# Side-chain swaps in a nanobody against a DNA-directed RNA polymerase subunit

A leucine in a loop of the target, a DNA-directed RNA polymerase subunit from Amniota, marks the spot where CDR1, CDR2 and CDR3 of the starting nanobody meet. All structures and binding effects described here come from computation, and none has been measured.

Target sequence: MAAGCSESPRPPPTGERPVAGPAGVVPCLELPSYAAACALVSGRYSCLVAVPHRRHIALSPRYLSRKRSGIREQLDAELLRYSESLLGVPIAYDNIRVVGELGDIYDDQGHIHLNIEADFVIFCPEPGQKLVGTVNKVSSSHIGCLVHGCFNASIPKPEHMSFEQWQTLEINVGDKLEFDVFRLDSDAAGVFCIRGKLNTE

Starting nanobody: QVQLQESGGGLVQAGGSLRLSCVASGRGLSIINSVWFRQAPGKERKFVAAILDGETIYAESVKGRFTISRDNAKNTVHLQMNSLKPEDTAVYYCHSGLEGYPGAYWGKGTQVTVSS

A model of the two together, with the target as the first chain:
């Protein structure tokens, strides 16, 4: 896993800064619904795909009468984090279904064991691919942007570019920016993030 | 350094079969999870089949005709495609995770063309 995913050094001057949450992690403004995420799949450079996946879920006994809520809590906890089992970063899911004739298996700890299947939209970029982000920060050292509204990307000034050249770029908060993926990382909270580089063409 | 390579595509008549392979190139690499997608001209990539955490899952349009399998000895994932139809014509992409490597990788794709 690559180190060095950086938080952008300052919020945009327009005050587009999200409200800080209790855990000190700046959350995305809003995760897309499954339907909205599916609409993003066809976008240019989306690096999104839809995939069904099966999961084993163990629910504590307090969910005995609310199994669907318990399943959603566990799936929600995985959003925005890379999943080896999905081969990507889930941003949305829907269509939860129990797999098998009897889905409930109790263990000696009283947990309810379910095998489920759900449809996921996953974000699966790799280095060398292109992405589009919406610029939310511009500084002397880097540009920060959001990809799909969910993922922070940091694009540092290239070493070969002078500070004066950097300052004369016409890249403003709110712009759509195409960039190349240089490295993939996670922030301090484990949330997937991107280090990009400006397109050299 | 890490690269996935698909092979086994080609032109085949309707009703025929092809066997696609996905191989990780590089030192001592092991594929742990794998998904096949396909992309017809002008369409988005669509899920075909997966082997994820030991479970196989198939798109409804290919169930009973396609079989995904993993050959750990050769570090290869295969997609056996039987009873091919013209609507199976697409570029087929392998998307796989490798043991000991973060993230997942895409192959370059292999063309499958099914003539009527």

Residues are numbered sequentially along each chain, not by an antibody scheme. The leucine is target L87, and binder N33, L52, H95 and A104 rest against it. Binder F37, F47 and I57 lie along the target strand from V49 to R54, while binder W106 reaches the target loop carrying C124 and E126. Each mutant is built on the running best, initially this nanobody, and compared with it.

## I32G, E99S and A104P

When introduced into this binder, I32G, E99S and A104P severely impair predicted binding, and no reliable complex emerges. Beforehand, binder I32 only grazes target E84 and binder E99 has no stable contact, whereas A104 in CDR3 touches target L87 and hydrogen-bonds through its backbone to target Y82. Proline may distort that backbone, although the swaps are not tested separately.

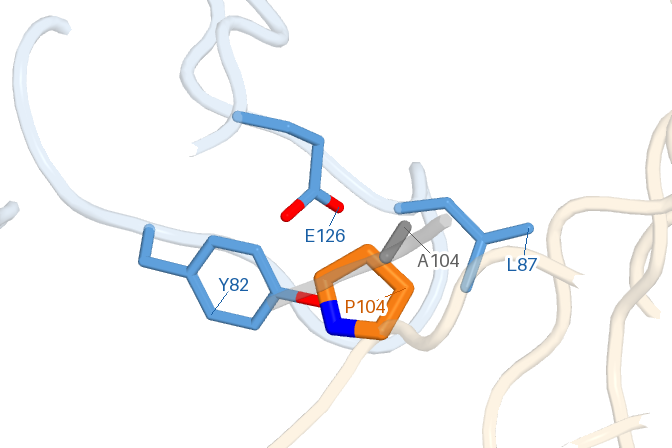
The A104P swap beside target Y82, L87 and E126, with the old side chain in gray, the new one in orange and target residues in blue. Here and below, any dashes link polar atoms that lie close in one sampled model; the text goes by what most predictions agree on, which may be fewer bonds.

## L52I and A104Y

The L52I/A104Y mutant is predicted to be a far worse binder than the running best. Both original residues lean on target L87, and L52 in CDR2 also meets target H53. The mutant has no dependable pose. A tyrosine ring may be too large for the space alanine fills, but either swap could be responsible.

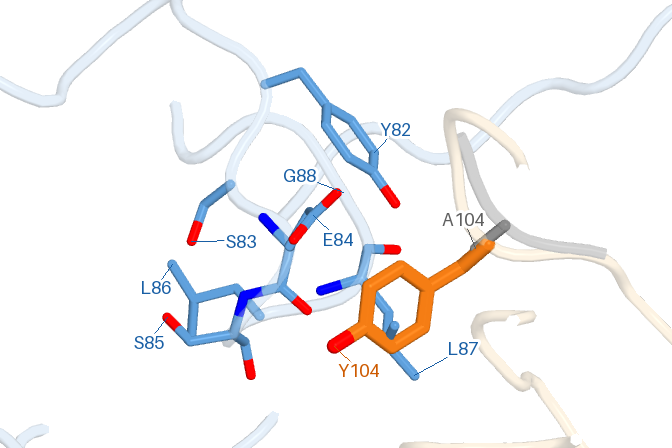
A104Y laid onto the earlier pose, beside the target stretch from Y82 to G88.

## S34G, L52D and Y105F

With S34G, L52D and Y105F, computed binding deteriorates sharply relative to the running best, and the binder cannot be placed with confidence. Originally, binder S34 and Y105 only brush target L87 and E126, respectively. L52D is the likeliest cause, since it puts a charge, which is costly to bury, where leucine covered target H53 and L87.

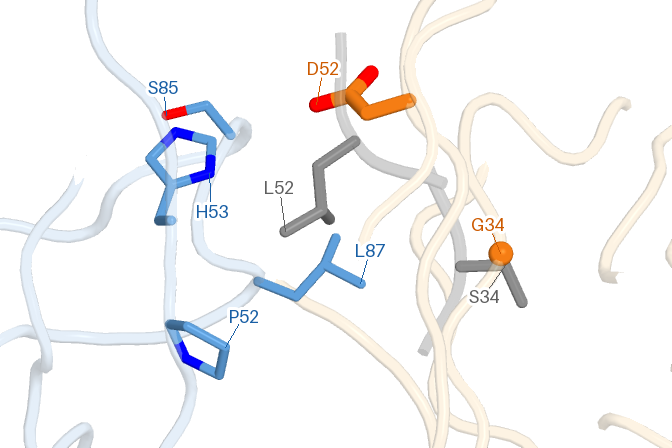
L52D and S34G overlaid on the earlier pose, with target P52, H53, S85 and L87.

## N33H, I57W and H95I

Together, N33H, I57W and H95I greatly weaken predicted binding. In the running best, binder N33 and H95 flank target L87 and hydrogen-bond to the backbone of target E84 and L87, respectively. Binder I57 lies over target P52, H53 and R54. Isoleucine cannot supply histidine's side-chain hydrogen bond, and the other swaps add bulk, but without a credible pose these remain possible explanations.

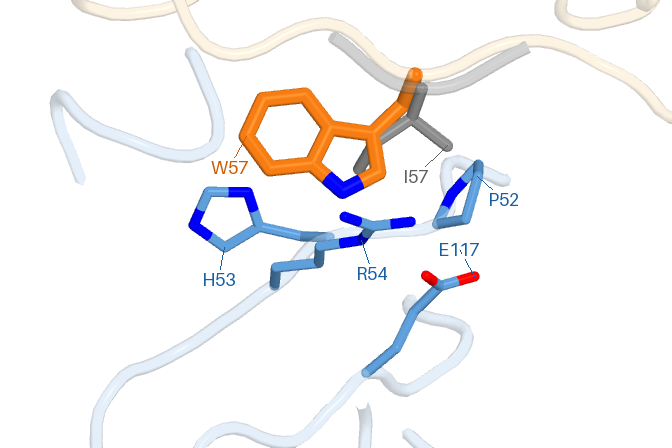
I57W placed on the earlier pose, near target P52, H53, R54 and E117.

## L52I

Carrying L52I alone, the binder is expected to bind the target much less readily, and its position becomes uncertain. Leucine here sits against target H53 and L87. Isoleucine has the same size but branches closer to the backbone, a shape that apparently fits poorly among the starting design's other residues. This swap could by itself account for the L52I/A104Y result.

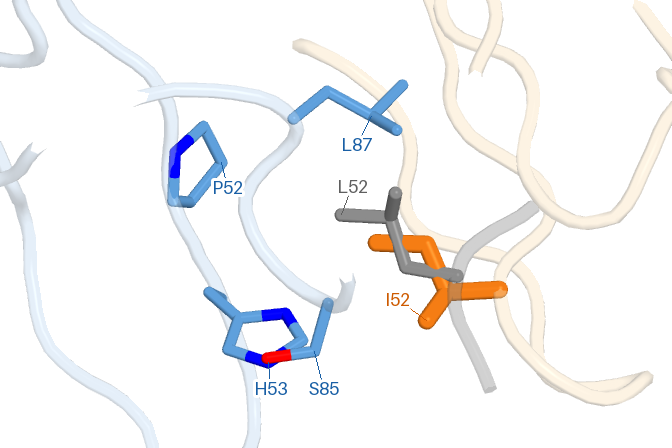
L52I superimposed on the earlier pose, with target P52, H53, S85 and L87.

## L52Y, D53H and P102E

Assessed against the target, the L52Y/D53H/P102E mutant is modelled to bind far less strongly than the running best, with no well-defined complex. Binder P102 has no lasting contact to lose. In CDR2, however, L52 normally meets target H53 and L87, and D53 meets target S85, so adjacent aromatic rings may crowd this patch. The starting design remains the running best.

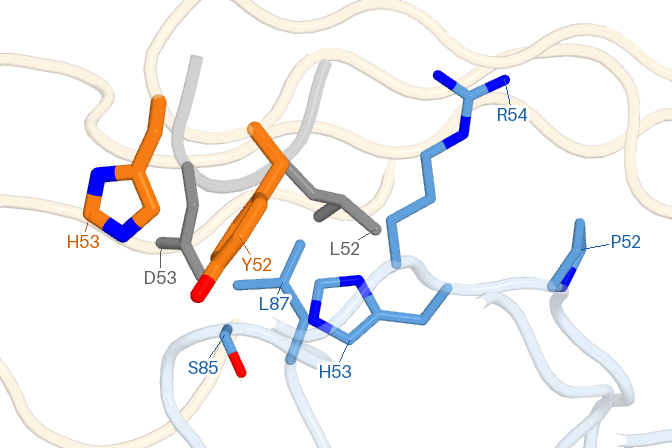
L52Y and D53H on the earlier pose, beside target P52, H53, R54, S85 and L87.

## L52I, I57L and G103H

Introduced together, L52I, I57L and G103H improve predicted binding, and this mutant becomes the running best. Binder I52 keeps the contacts with target H53 and L87 and adds S85, while binder L57 retains only target P52. In CDR3, H103 gives up glycine's backbone hydrogen bond to target Y82 and lies against target E126, P127 and L184.

Elsewhere, binder I32, V35 and H95 gain packing against target E84, L87 and C124, respectively, and binder W106 loses its packing against target E126. The histidine ring offers a surface that glycine lacks, which plausibly helps. Because L52I alone is predicted to be harmful, one or both companion swaps seem to change what position 52 can accommodate.

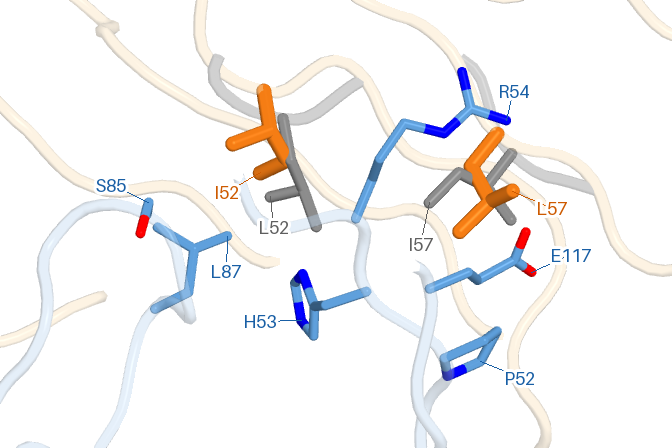
L52I and I57L with target P52, H53, R54, S85, L87 and E117.

## S34R, A104I and Y105R

The S34R/A104I/Y105R mutant is computed to be a much poorer binder than the running best, and it yields no trustworthy pose. Binder S34 previously skims target L87, binder A104 rests on it, and binder Y105 skims target E126. Larger side chains at 34 and 104 may overfill the space around that leucine, outweighing any attraction between binder R105 and the glutamate.

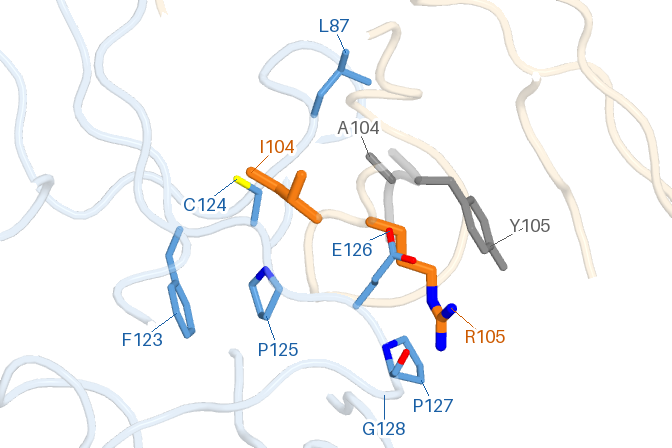
A104I and Y105R laid onto the earlier pose, with target L87 and F123 through G128.

## Y101K

With Y101K, predicted binding improves relative to the running best, and the swap is kept. Tyrosine and lysine at this CDR3 position both make only marginal contact with target Y82, so the contacts do not explain the gain. A positive charge might complement acidic target residues such as E84 and E126 from a distance, but no salt bridge appears.

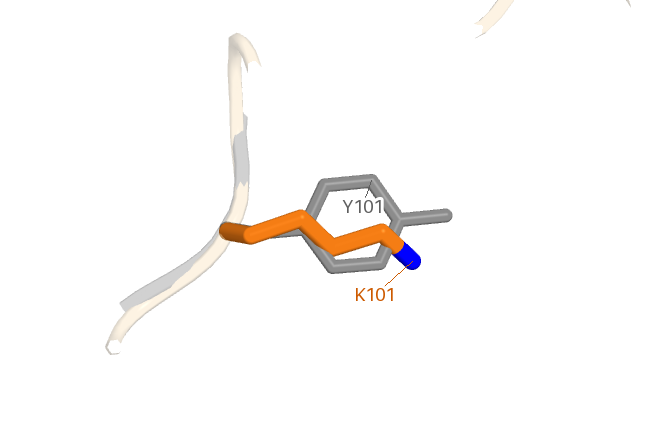
The Y101K swap, with no target residue close enough to be drawn.

## I52L

The reversal I52L weakens modelled binding, so isoleucine stays. The restored leucine still touches target H53 and L87 but loses S85, and a new hydrogen bond from binder D53 to that serine does not appear to compensate. The preference at binder position 52 is thus opposite to that in the starting design, suggesting that the better shape depends on the surrounding residues.

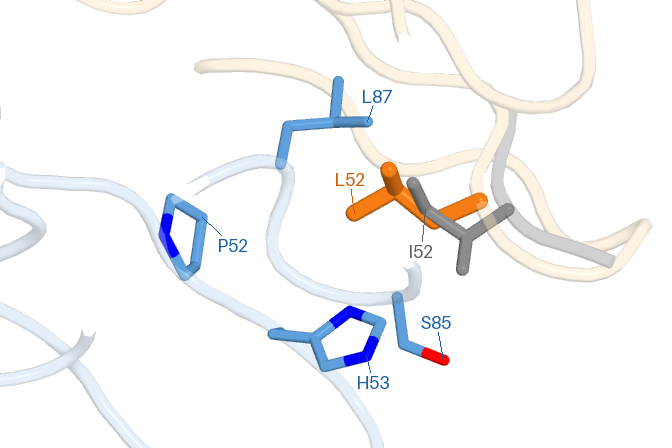
I52L beside target P52, H53, S85 and L87.

## T56P

Carrying T56P, the binder is expected to bind the target about as before, and the swap is not retained. T56 in CDR2 only grazes target R54, and proline makes no persistent contact. The position seems peripheral enough to tolerate a backbone-constraining residue.

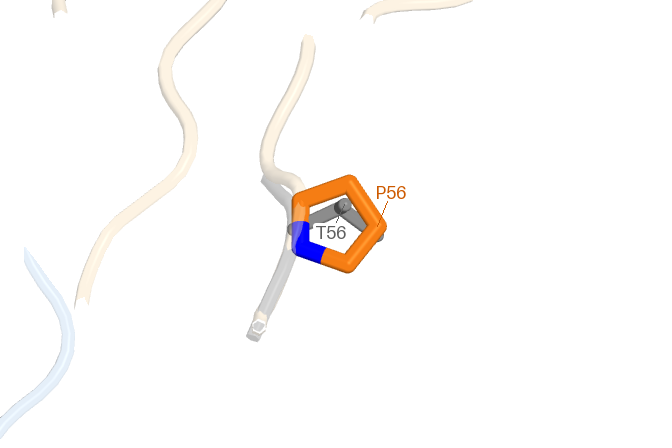
The T56P swap, with no target residue within drawing distance.

## N33S

Assessed against the target, the N33S mutant is predicted to bind far less strongly than the running best. Serine in CDR1 still touches target L87 but loses asparagine's hydrogen bond to the backbone of target E84, probably because it is too short. Binder H95 also loses its hydrogen bond to the target L87 backbone, and binder H103 its contact with target E126. Asparagine therefore appears to help align the wider interface.

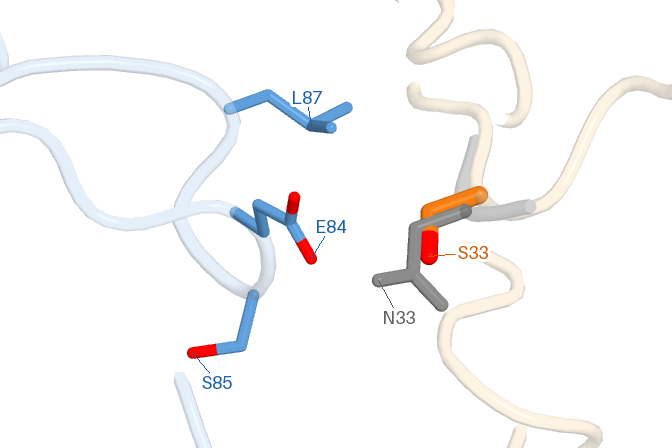
N33S with target E84, S85 and L87.

## A104V

When introduced alone, A104V severely impairs predicted binding and leaves no reliable pose. Binder A104 fits against target L87 while its backbone bonds to target Y82, and even valine's extra methyl groups may force these apart. A tight space here would also agree with the earlier mutants carrying proline, tyrosine or isoleucine at this position.

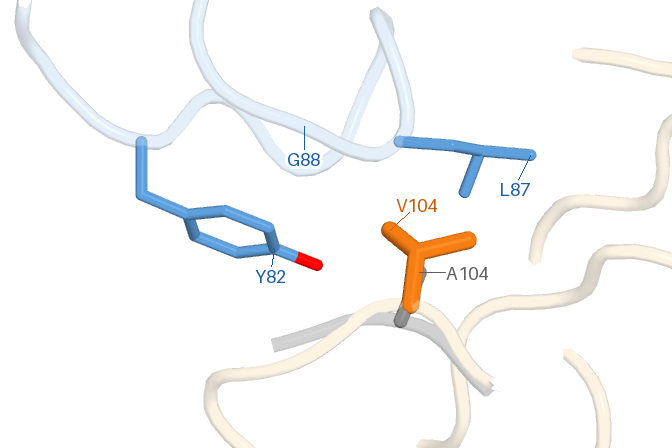
A104V overlaid on the earlier pose, with target Y82, L87 and G88.

## D53Q

The D53Q mutant is computed to be a far worse binder than the running best, with no convincing placement on the target. Binder D53 now makes only slight contact with target S85, too little to explain the loss. Aspartate often stabilizes tight turns, so it may be shaping CDR2.

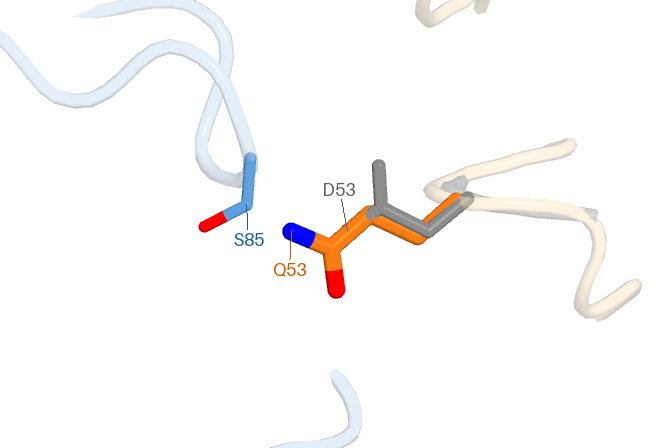
D53Q placed on the earlier pose, next to target S85.

## L57W and S96R

With L57W and S96R, predicted binding deteriorates steeply, and the complex is no longer well defined. In the model of the current running best, binder L57 contacts target P52, H53 and E117, while S96 in CDR3 just reaches target L87. Tryptophan may crowd the strand, and arginine may bring bulk and charge too near the leucine. Both mutants with tryptophan at 57 fare badly, but neither isolates it.

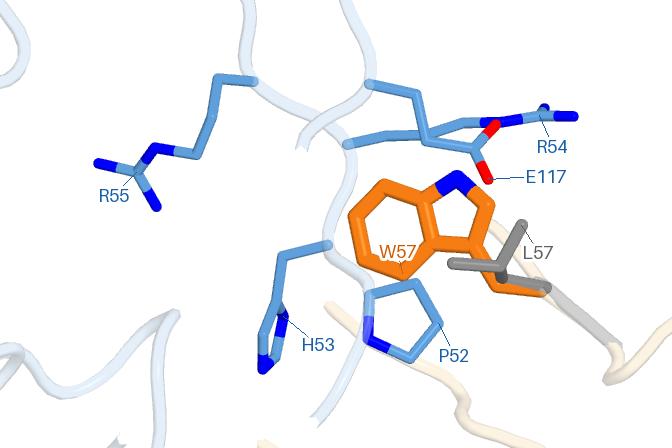
L57W on the earlier pose, with target P52 through R55 and E117.

## L29F and I32T

Together, L29F and I32T improve predicted binding, and both CDR1 swaps are carried forward. Neither leucine nor phenylalanine at 29 holds a steady contact with the target. Threonine at 32 gives up isoleucine's contact with target E84, and binder V35 no longer packs against target L87, so the contacts do not account for the gain. A better-seated CDR1, or less hydrophobic surface beside the glutamate, might contribute.

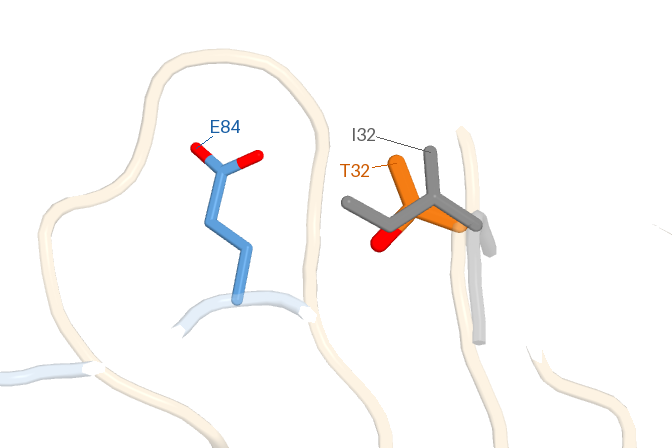
I32T beside target E84.

## N33I, K101D and H103V

Carrying N33I, K101D and H103V, the binder is expected to bind much less readily and has no dependable pose, so the swaps are dropped. Isoleucine cannot reproduce the hydrogen bond from binder N33 to the target E84 backbone. Aspartate reverses the charge at binder 101, which only brushes target Y82, and valine removes the ring that lay on target P127 and L184. Any of these could contribute, and the first echoes N33S.

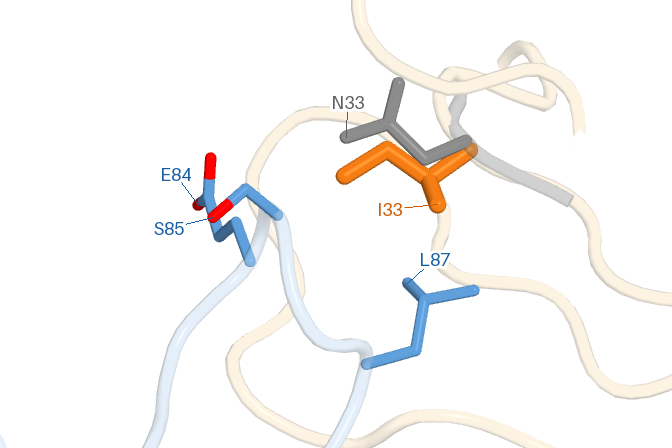
N33I superimposed on the earlier pose, with target E84, S85 and L87.

## The design with L29F, I32T, L52I, I57L, Y101K and G103H

The best design overall combines these six swaps. It is predicted to bind far better than the starting nanobody, and its interface is modelled with confidence.

Final sequence: QVQLQESGGGLVQAGGSLRLSCVASGRGFSITNSVWFRQAPGKERKFVAAIIDGETLYAESVKGRFTISRDNAKNTVHLQMNSLKPEDTAVYYCHSGLEGKPHAYWGKGTQVTVSS

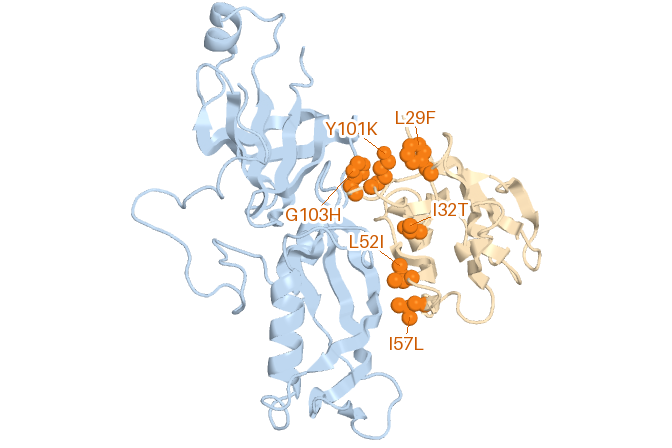
The whole final complex, with the target in pale blue, the binder in pale orange and side chains that differ from the start as orange spheres.

## What this target wants from a binder

The predictions favor a close fit around target L87, secured by hydrogen bonds involving backbone atoms. Asparagine at binder 33 bonds to target E84, and a small alanine at binder 104 sits against target L87 while bonding to target Y82. Single swaps support both choices. Histidine at binder 95 bonds to the target L87 backbone, although it is never changed alone.

Around this core, the modelled interface relies on aromatic framework residues. Binder F37 and F47 cover target V49, V51 and P52, and binder W106 joins target V49 to the loop at C124 and E126. Binder E44 rests on target V41 and S42, and binder R45 on target V49. None of these framework positions is varied.

The predictions also favor binder I52, L57 and H103 as a set, with medium aliphatic side chains at target S85 and P52 and a ring at target P127 and L184. Isoleucine at 52 is preferred only in this later setting. Aspartate at binder 53, lysine at 101 and the F29/T32 pair are favored despite little direct contact. The changes to avoid are enlarging binder A104, shortening N33 and replacing D53. Less certainly, since the evidence comes from combined swaps, the predictions also disfavor charged or aromatic residues at binder 52, tryptophan at 57 and arginine next to target L87.